Stepwise mutation of a minibinder against a MOSC domain-containing protein

The target is a MOSC domain-containing protein with the sequence: MIPTLTLLASDTVQLLTRSPAHNFFGHHGGPAGEAAVEVVDALECIAGRGVRGDRFFDYRPDYKGQITFFALETFVQLQRELGSPLARPEATRRNVFTRGIDLASLVGSEFELQGVRFFGTEECRPCYWMDQALGPGANDWLRGRGGLRARILSDGWLRQ

The starting minibinder, which is the first template, has the sequence: QFEDLHNKAKNYLKQYDTTQAKIFLKIADVYIEEDDEITEDQRKEYRKQVKGLLKEVREFEASQ

The two are predicted to dock like this:
């Protein structure tokens, strides 16, 4: 059986980020879990490997989270529910912020965005750091709404 | 909610952080088009404000 290929419009991409380093503990003078996040005009996607310059690039074979997606609609709802302008979208540490697509519908499916092919592997679960990064209650609120993890199936570039 | 997002974008522009200003204008645009609790008159006014501030951001960028 061949999975249905979902072709996403180019303007699905709204914001692109990458994170060169993992969050960390224990550095004097900075909060635990702080790491750089880069807002970029383009992301280089490399099949089977990940996003060049991102912390999960070449992380391990068949990694389910070679690239991550998060809906700006979800971010707007998060801000409204938490009553907070506390956070920026890049604090979620997702790579691709989308508009106009139900990311949950892409789990288990191949999709194409700006000529790059992906396979949606699973929901991207929120982690403990979400409350620190986005405000109290964010981790619990994001359960079931954390975005999409994917494998990269073809080389290419995503652009905002 | 709109006012908060728009004010954030304005404040980032005042700090010469056009990247963050544009990010919050994108968030504001999503709010305008997706929120079902605002009226069409509010939507029209908010679109005008977003377009205006985005123009200011781009004029600042062009001046650099």
């Amino acid at each position: 059986m061949i999975p249905t290929l979902t072709l996403l419009a180019s303007d699905t991409v709204q914001l692109l980020t990458r994170s060169p380093a993992h969050n960390f503990f224990g550095h004097h003078g900075g909060p635990a879990g702080e790491a750089a996040v880069e807002v970029v005009d383009a992301l280089e996607c490399i099949a089977g490997r990940g996003v060049r310059g991102d912390r999960f690039f070449d992380y391990r074979p068949d990694y389910k989270g070679q690239i991550t997606f998060f809906a700006l609609e979800t971010f707007v709802q998060l801000q409204r529910e938490l009553g907070s302008p506390l956070a920026r979208p890049e604090a979620t540490r997702r790579n691709v912020f989308t508009r106009g697509i139900d990311l949950a519908s892409l789990v288990g499916s191949e999709f194409e965005l700006q000529g790059v092919r992906f396979f949606g592997t699973e929901e991207c679960r929120p982690c403990y750091w979400m409350d620190q990064a986005l405000g109290p209650g964010a981790n619990d609120w994001l359960r079931g709404r954390g975005g999409l993890r994917a494998r990269i199936l073809s080389d290419g570039w995503l652009r905002q | 909610q709109f006012e908060d997002l728009h004010n954030k974008a304005k404040n980032y522009l005042k700090q010469y952080d056009t990247t963050q200003a544009k990010i919050f204008l994108k968030i504001a645009d999503v709010y305008i088009e997706e929120d079902d609790e605002i009226t069409e008159d509010q939507r029209k006014e908010y679109r005008k404000q977003v377009k205006g501030l985005l123009k200011e951001v781009r004029e600042f960028e062009a001046s650099q």

All structures and binding effects described here, however plausible, are computed and have not been measured.

The first step is I27Y, and its predicted effect is strongly negative. Ile27, in the binder's second helix, rests against the target's Phe75 and Pro89, whereas the tyrosine variant cannot be placed reliably on the target. A large ring with a polar tip probably does not fit this nonpolar site.

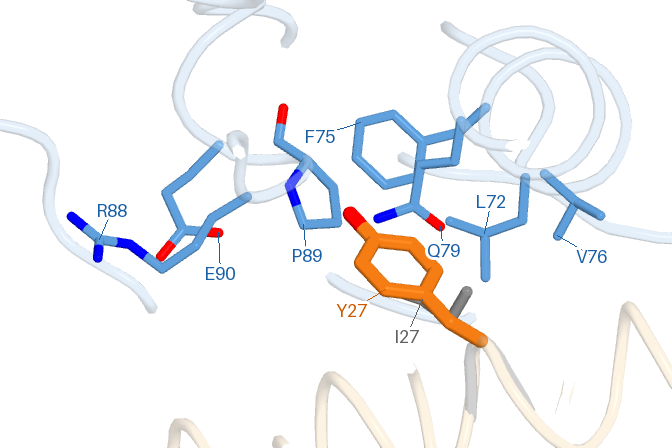
I27Y is laid onto the earlier pose, with the old side chain gray, the new one orange and target residues, including Phe75 and Pro89, blue. Throughout, dashed lines are the polar contacts of just the one model drawn; some don't hold up in repeat predictions, and the text doesn't count them.

E34I gives a far better predicted binder than the starting design. Glu34, further along the second helix, lies against the target's Glu73, bringing like charges together. Isoleucine still touches Glu73 and also reaches the target's Val76, so the gain likely comes from replacing repulsion with nonpolar packing. This variant becomes the template.

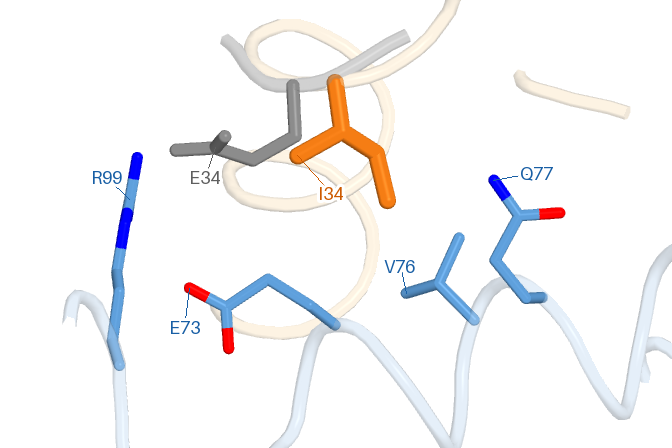
E34I is shown with the target's Glu73, Val76 and Gln77.

With K8F the ranking stays about the same. Lys8, in the binder's first helix, leans on the target's Leu86, and phenylalanine extends to the neighboring Pro85. Covering more of this loop brings no evident reward, and the mutation is not kept.

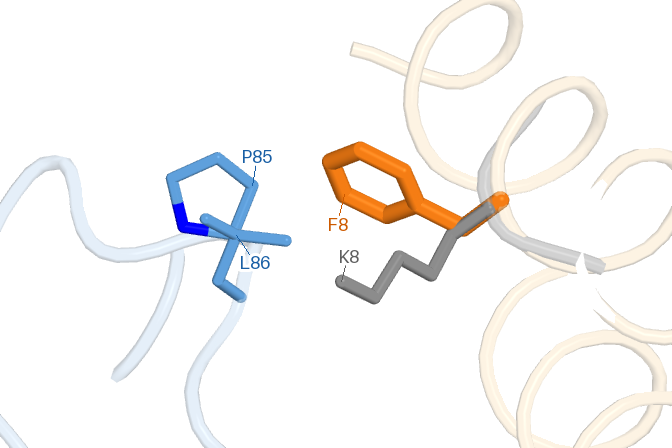
K8F appears beside the target's Pro85 and Leu86.

The predicted effect of I27M is neutral. Methionine retains the contacts with the target's Phe75 and Pro89 and adds Leu72 and Val76. The cost of ordering a flexible side chain may offset the wider packing. The template keeps Ile27.

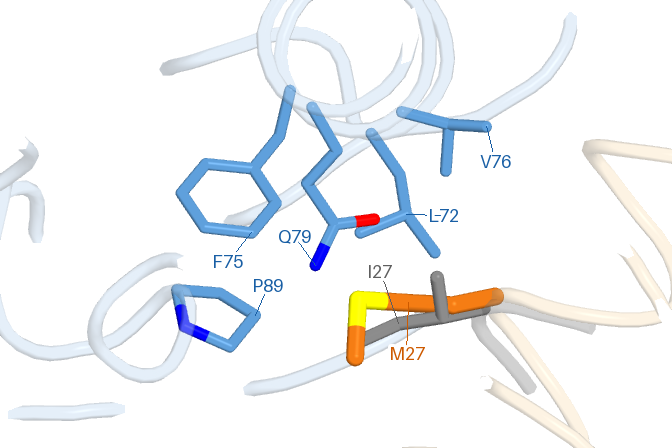
I27M is drawn among the target's Leu72, Phe75, Val76 and Pro89.

E37G ranks level with the template. Glu37, in a binder loop, forms a salt bridge with the target's Arg80, while glycine makes no lasting contact. The ion pair seems to contribute little, as is common where water competes for the charges.

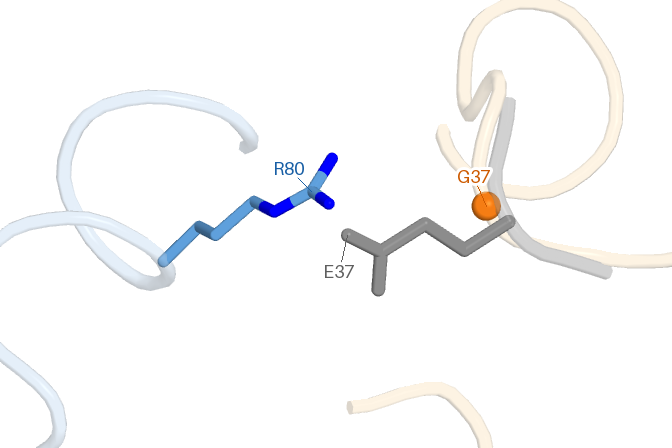
E37G is shown near the target's Arg80.

At the same position, E37L makes no appreciable difference. Leucine also gives up the bridge to the target's Arg80 and finds nothing to pack against, which supports the view that this side chain is dispensable. Neither replacement is carried forward.

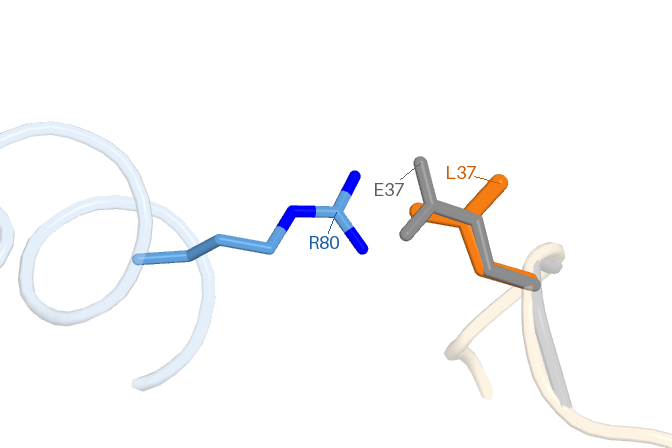
E37L is shown near the target's Arg80.

The next step, I27L, ranks better. Leucine preserves the packing against the target's Phe75 and Pro89 and adds Val76. Methionine also reaches Val76 without benefit, so the advantage probably lies in shape: leucine branches further from the backbone than isoleucine, suits a helix well and is less flexible than methionine. The template now carries I27L/E34I.

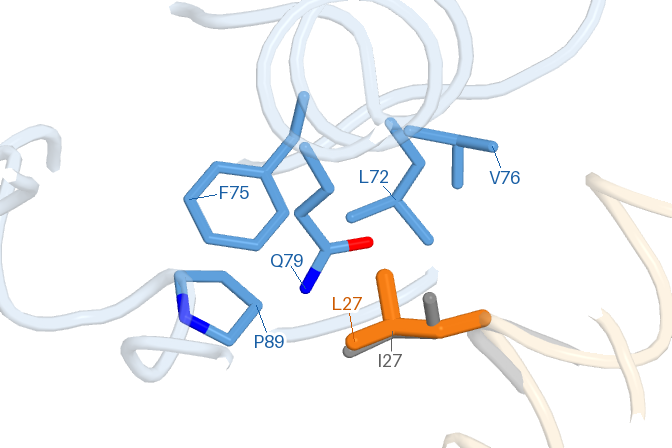
I27L is drawn among the target's Phe75, Val76 and Pro89.

D4E leaves predicted binding essentially unchanged. Asp4, in the binder's first helix, has no stable contact with the target, and the longer glutamate reaches the target's Pro85. This touch appears to be worth little, and Asp4 stays.

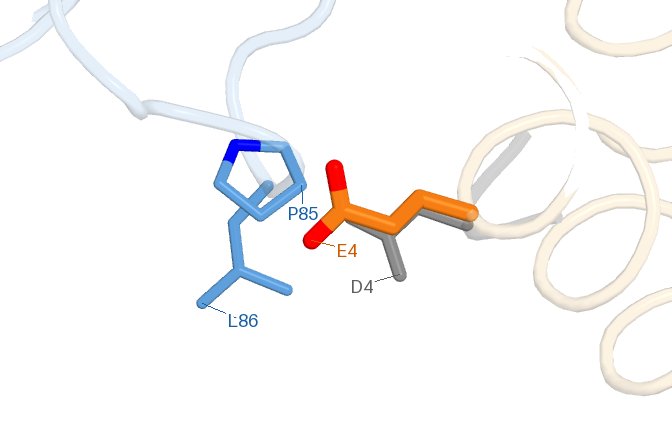
D4E appears beside the target's Pro85 and Leu86.

I34F yields a poorer predicted binder. The binder's Ile34 lies against both Glu73 and Val76 of the target, but phenylalanine meets only Glu73. The bulky, flat ring may fit this spot less well, leaving nonpolar surface beside a charged group.

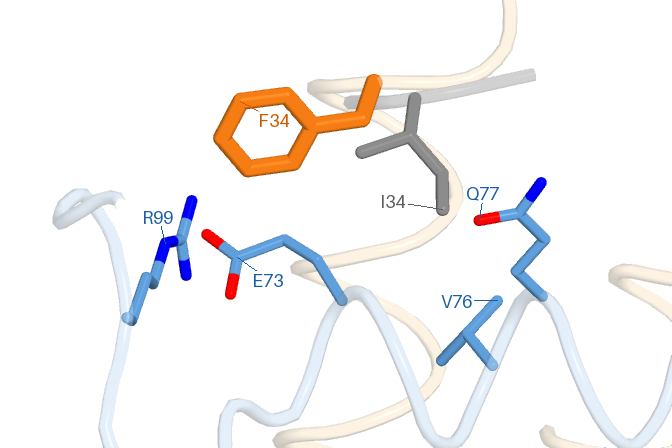
I34F is shown with the target's Glu73 and Val76.

D35Q ranks neither better nor worse. Asp35, in the loop after the binder's second helix, pairs with the target's Arg80, which the neutral glutamine only grazes. Once again a salt bridge to this arginine looks expendable. The template is unchanged.

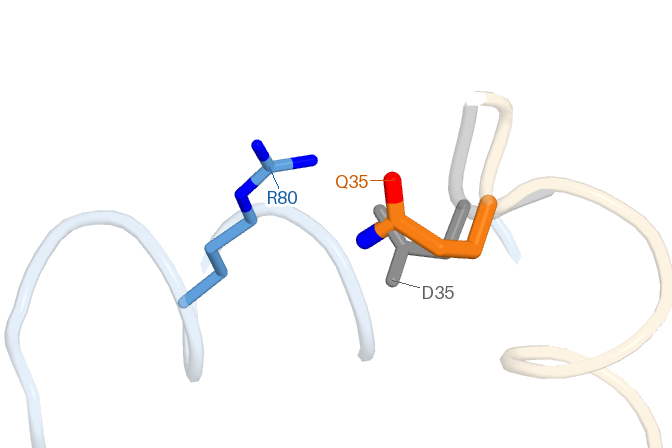
D35Q is drawn next to the target's Arg80.

For D29P the predicted effect is strongly negative. The binder's Asp29 holds the target's Arg99 through a salt bridge and a backbone hydrogen bond, and proline hardly contacts it. The binder's Ile23 also parts from the target's Val39, and Leu27 from the target's Phe75 and Val76. Proline lacks the amide hydrogen that a helix needs, so these wider losses suggest a distorted second helix.

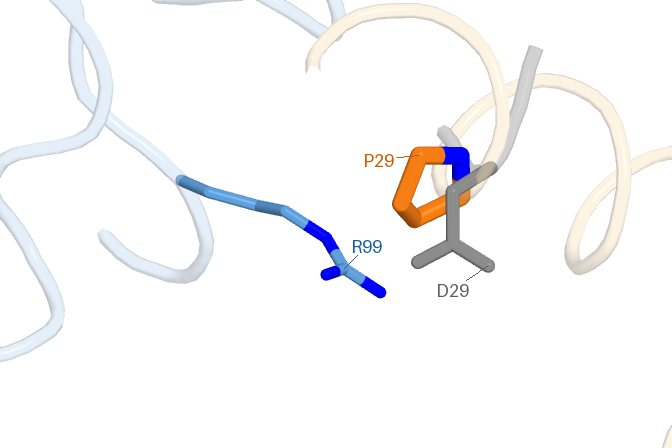
D29P is shown with the target's Arg99.

V30Q ranks far worse than the template. Val30, in the binder's second helix, nestles among the target's Leu72, Glu73, Val76 and Arg99. With glutamine there, no dependable model of the complex emerges. A longer, polar side chain is presumably hard to bury in a space suited to compact valine.

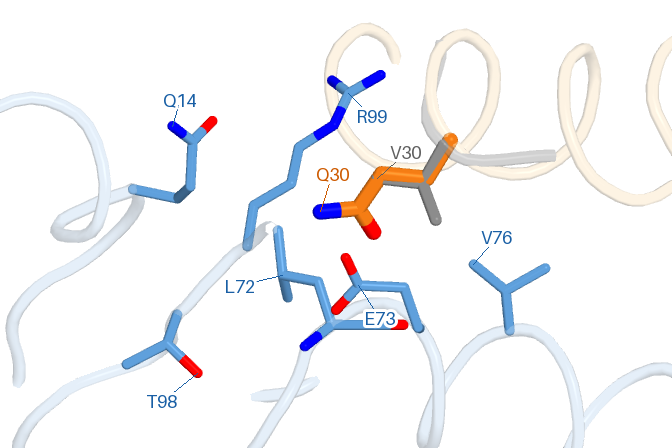
V30Q is laid onto the earlier pose among the target's Leu72, Glu73, Val76 and Arg99.

The double mutation Q1M/K8A has a positive predicted effect. In the template, Gln1 at the binder's N-terminus has no persistent partner, whereas Met1 lies across the target's Val76, Gln79 and Arg80. Ala8 nearly loses the contact that lysine makes with the target's Leu86, and the binder's Leu5 settles against the target's Pro85. Methionine may supply useful packing, and alanine may stabilize the first helix or let it sit closer, but neither is tested alone. Both join the template.

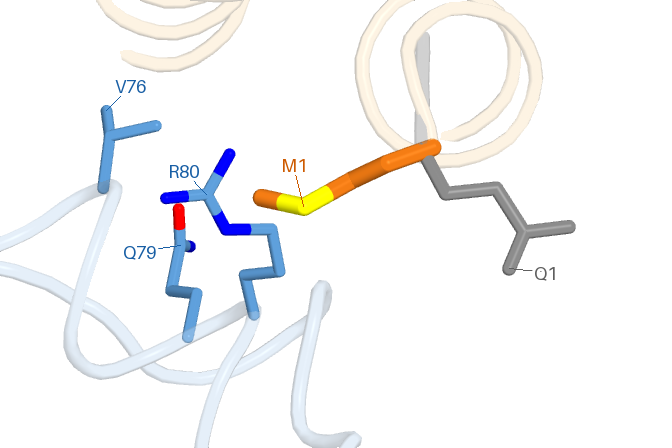
Q1M is shown with the target's Val76, Gln79 and Arg80.

L5H ranks about the same as this new template. The binder's Leu5 exchanges its packing on the target's Pro85 for a histidine hydrogen bond to the target's Gln79, while the binder's Met1 picks up Pro85. The trade appears even, and it is not adopted.

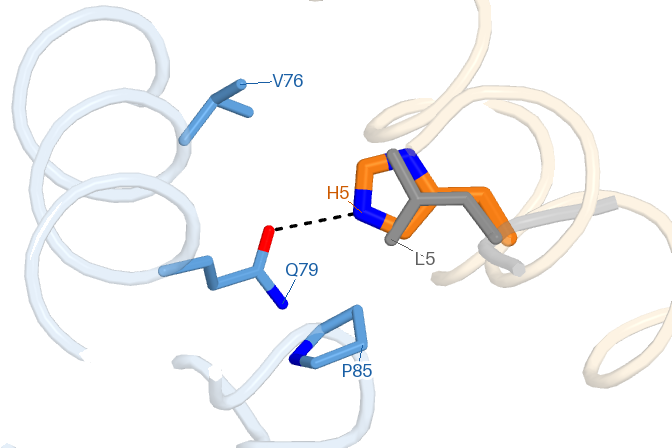
L5H appears with the target's Gln79 and Pro85.

K26I/D29G is an equally good predicted binder. Lys26, in the binder's second helix, touches the target's Gln14 and hydrogen bonds to its backbone; isoleucine keeps only the packing. Gly29 retains the backbone hydrogen bond to the target's Arg99, but the salt bridges to it from the binder's Asp29 and Glu33 disappear. Unless other changes compensate, this suggests that the harm from proline has more to do with the backbone than with lost charge. The template stays as it is.

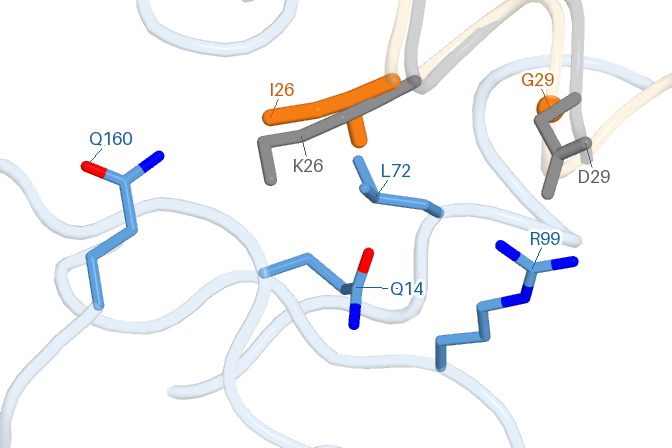
K26I/D29G is drawn with the target's Gln14, Leu72 and Arg99.

I23Y produces a far poorer predicted binder. Ile23, in the binder's second helix, fits between the target's Leu15, Val39 and Pro89, and tyrosine keeps only Leu15. Nearby, the binder's Thr19 leaves the target's Val39, and its Gln20 loses a hydrogen bond to the target's Glu90. The ring is probably too large and displaces this end of the helix.

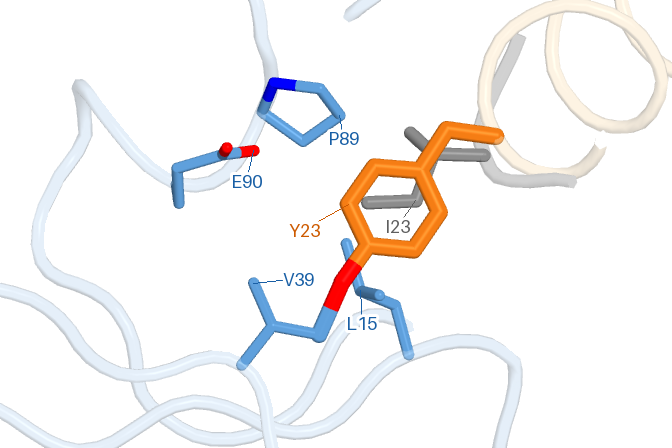
I23Y is drawn among the target's Leu15, Val39, Pro89 and Glu90.

L54R has no clear predicted effect and is not kept. Position 54 lies in the binder's third helix, where neither leucine nor arginine engages the target. The salt bridge from the binder's Asp29 to the target's Arg99 is lost, for reasons the contacts do not explain.

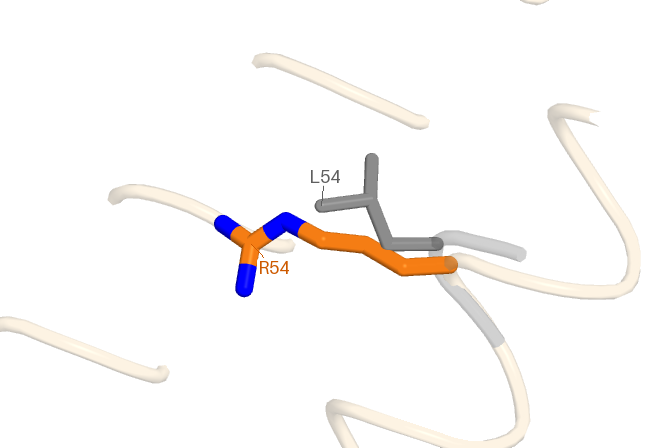
L54R is shown with no target residue near enough to draw.

K26L/I34H ranks on a par with the template. Leu26 forgoes the hydrogen bond to the target's Gln14 but packs against that residue and the target's Leu72. His34 touches the target's Glu73 in place of Val76. A gain at one position could mask a loss at the other, or both could be neutral. Neither mutation is retained.

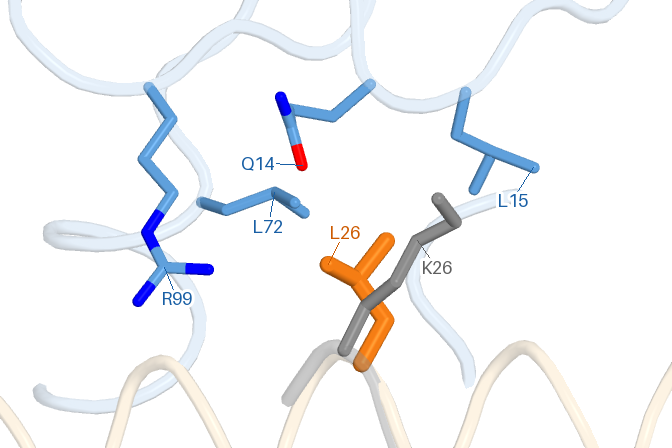
K26L appears with the target's Gln14, Leu15 and Leu72.

The predicted effect of T19F/E33W is negative. The binder's Thr19 rests on the target's Val39, while Phe19 finds no stable partner. The binder's Glu33 sits near the like charge of the target's Glu73 but bridges to its Arg99, and tryptophan replaces these charge interactions with packing on both. The binder's Met1 also loses the target's Val76. Either large ring could be responsible, and the pair is not kept.

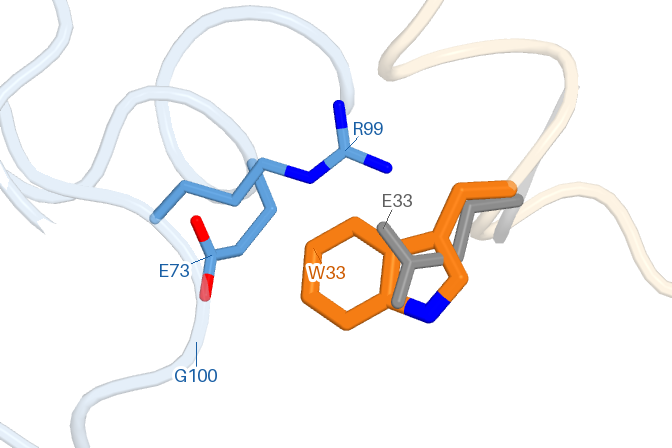
E33W is shown with the target's Glu73 and Arg99.

The best design overall carries Q1M/K8A/I27L/E34I. It ranks far better than the start, and its interface is predicted with confidence.

Its sequence is: MFEDLHNAAKNYLKQYDTTQAKIFLKLADVYIEIDDEITEDQRKEYRKQVKGLLKEVREFEASQ

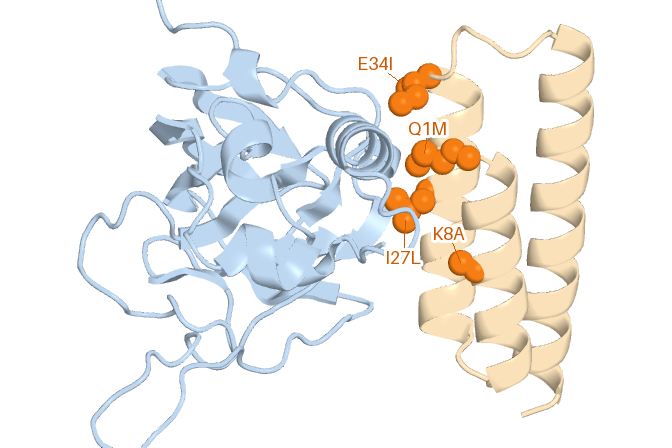
The whole final complex is shown with the target pale blue, the binder pale orange and the side chains of Q1M/K8A/I27L/E34I as orange spheres.

The predictions favor a binder whose second helix presents aliphatic side chains of modest size. Position 23 suits isoleucine, against the target's Leu15, Val39 and Pro89. Position 27 does best with leucine, against the target's Phe75, Val76 and Pro89, and position 30 suits valine, beside the target's Leu72 and Val76. At position 34, isoleucine reaches the target's Val76 without setting a negative charge against its Glu73. Outside this helix, the binder's Met1 and Ala8 are favored as a pair.

Salt bridges to the target's Arg80 and Arg99 appear to matter little to predicted binding, and extra contacts alone do not ensure a better rank. The predictions argue against tyrosine at binder positions 23 and 27, glutamine at 30, glutamate or phenylalanine at 34, large aromatic rings at 19 and 33 together, and proline within the second helix.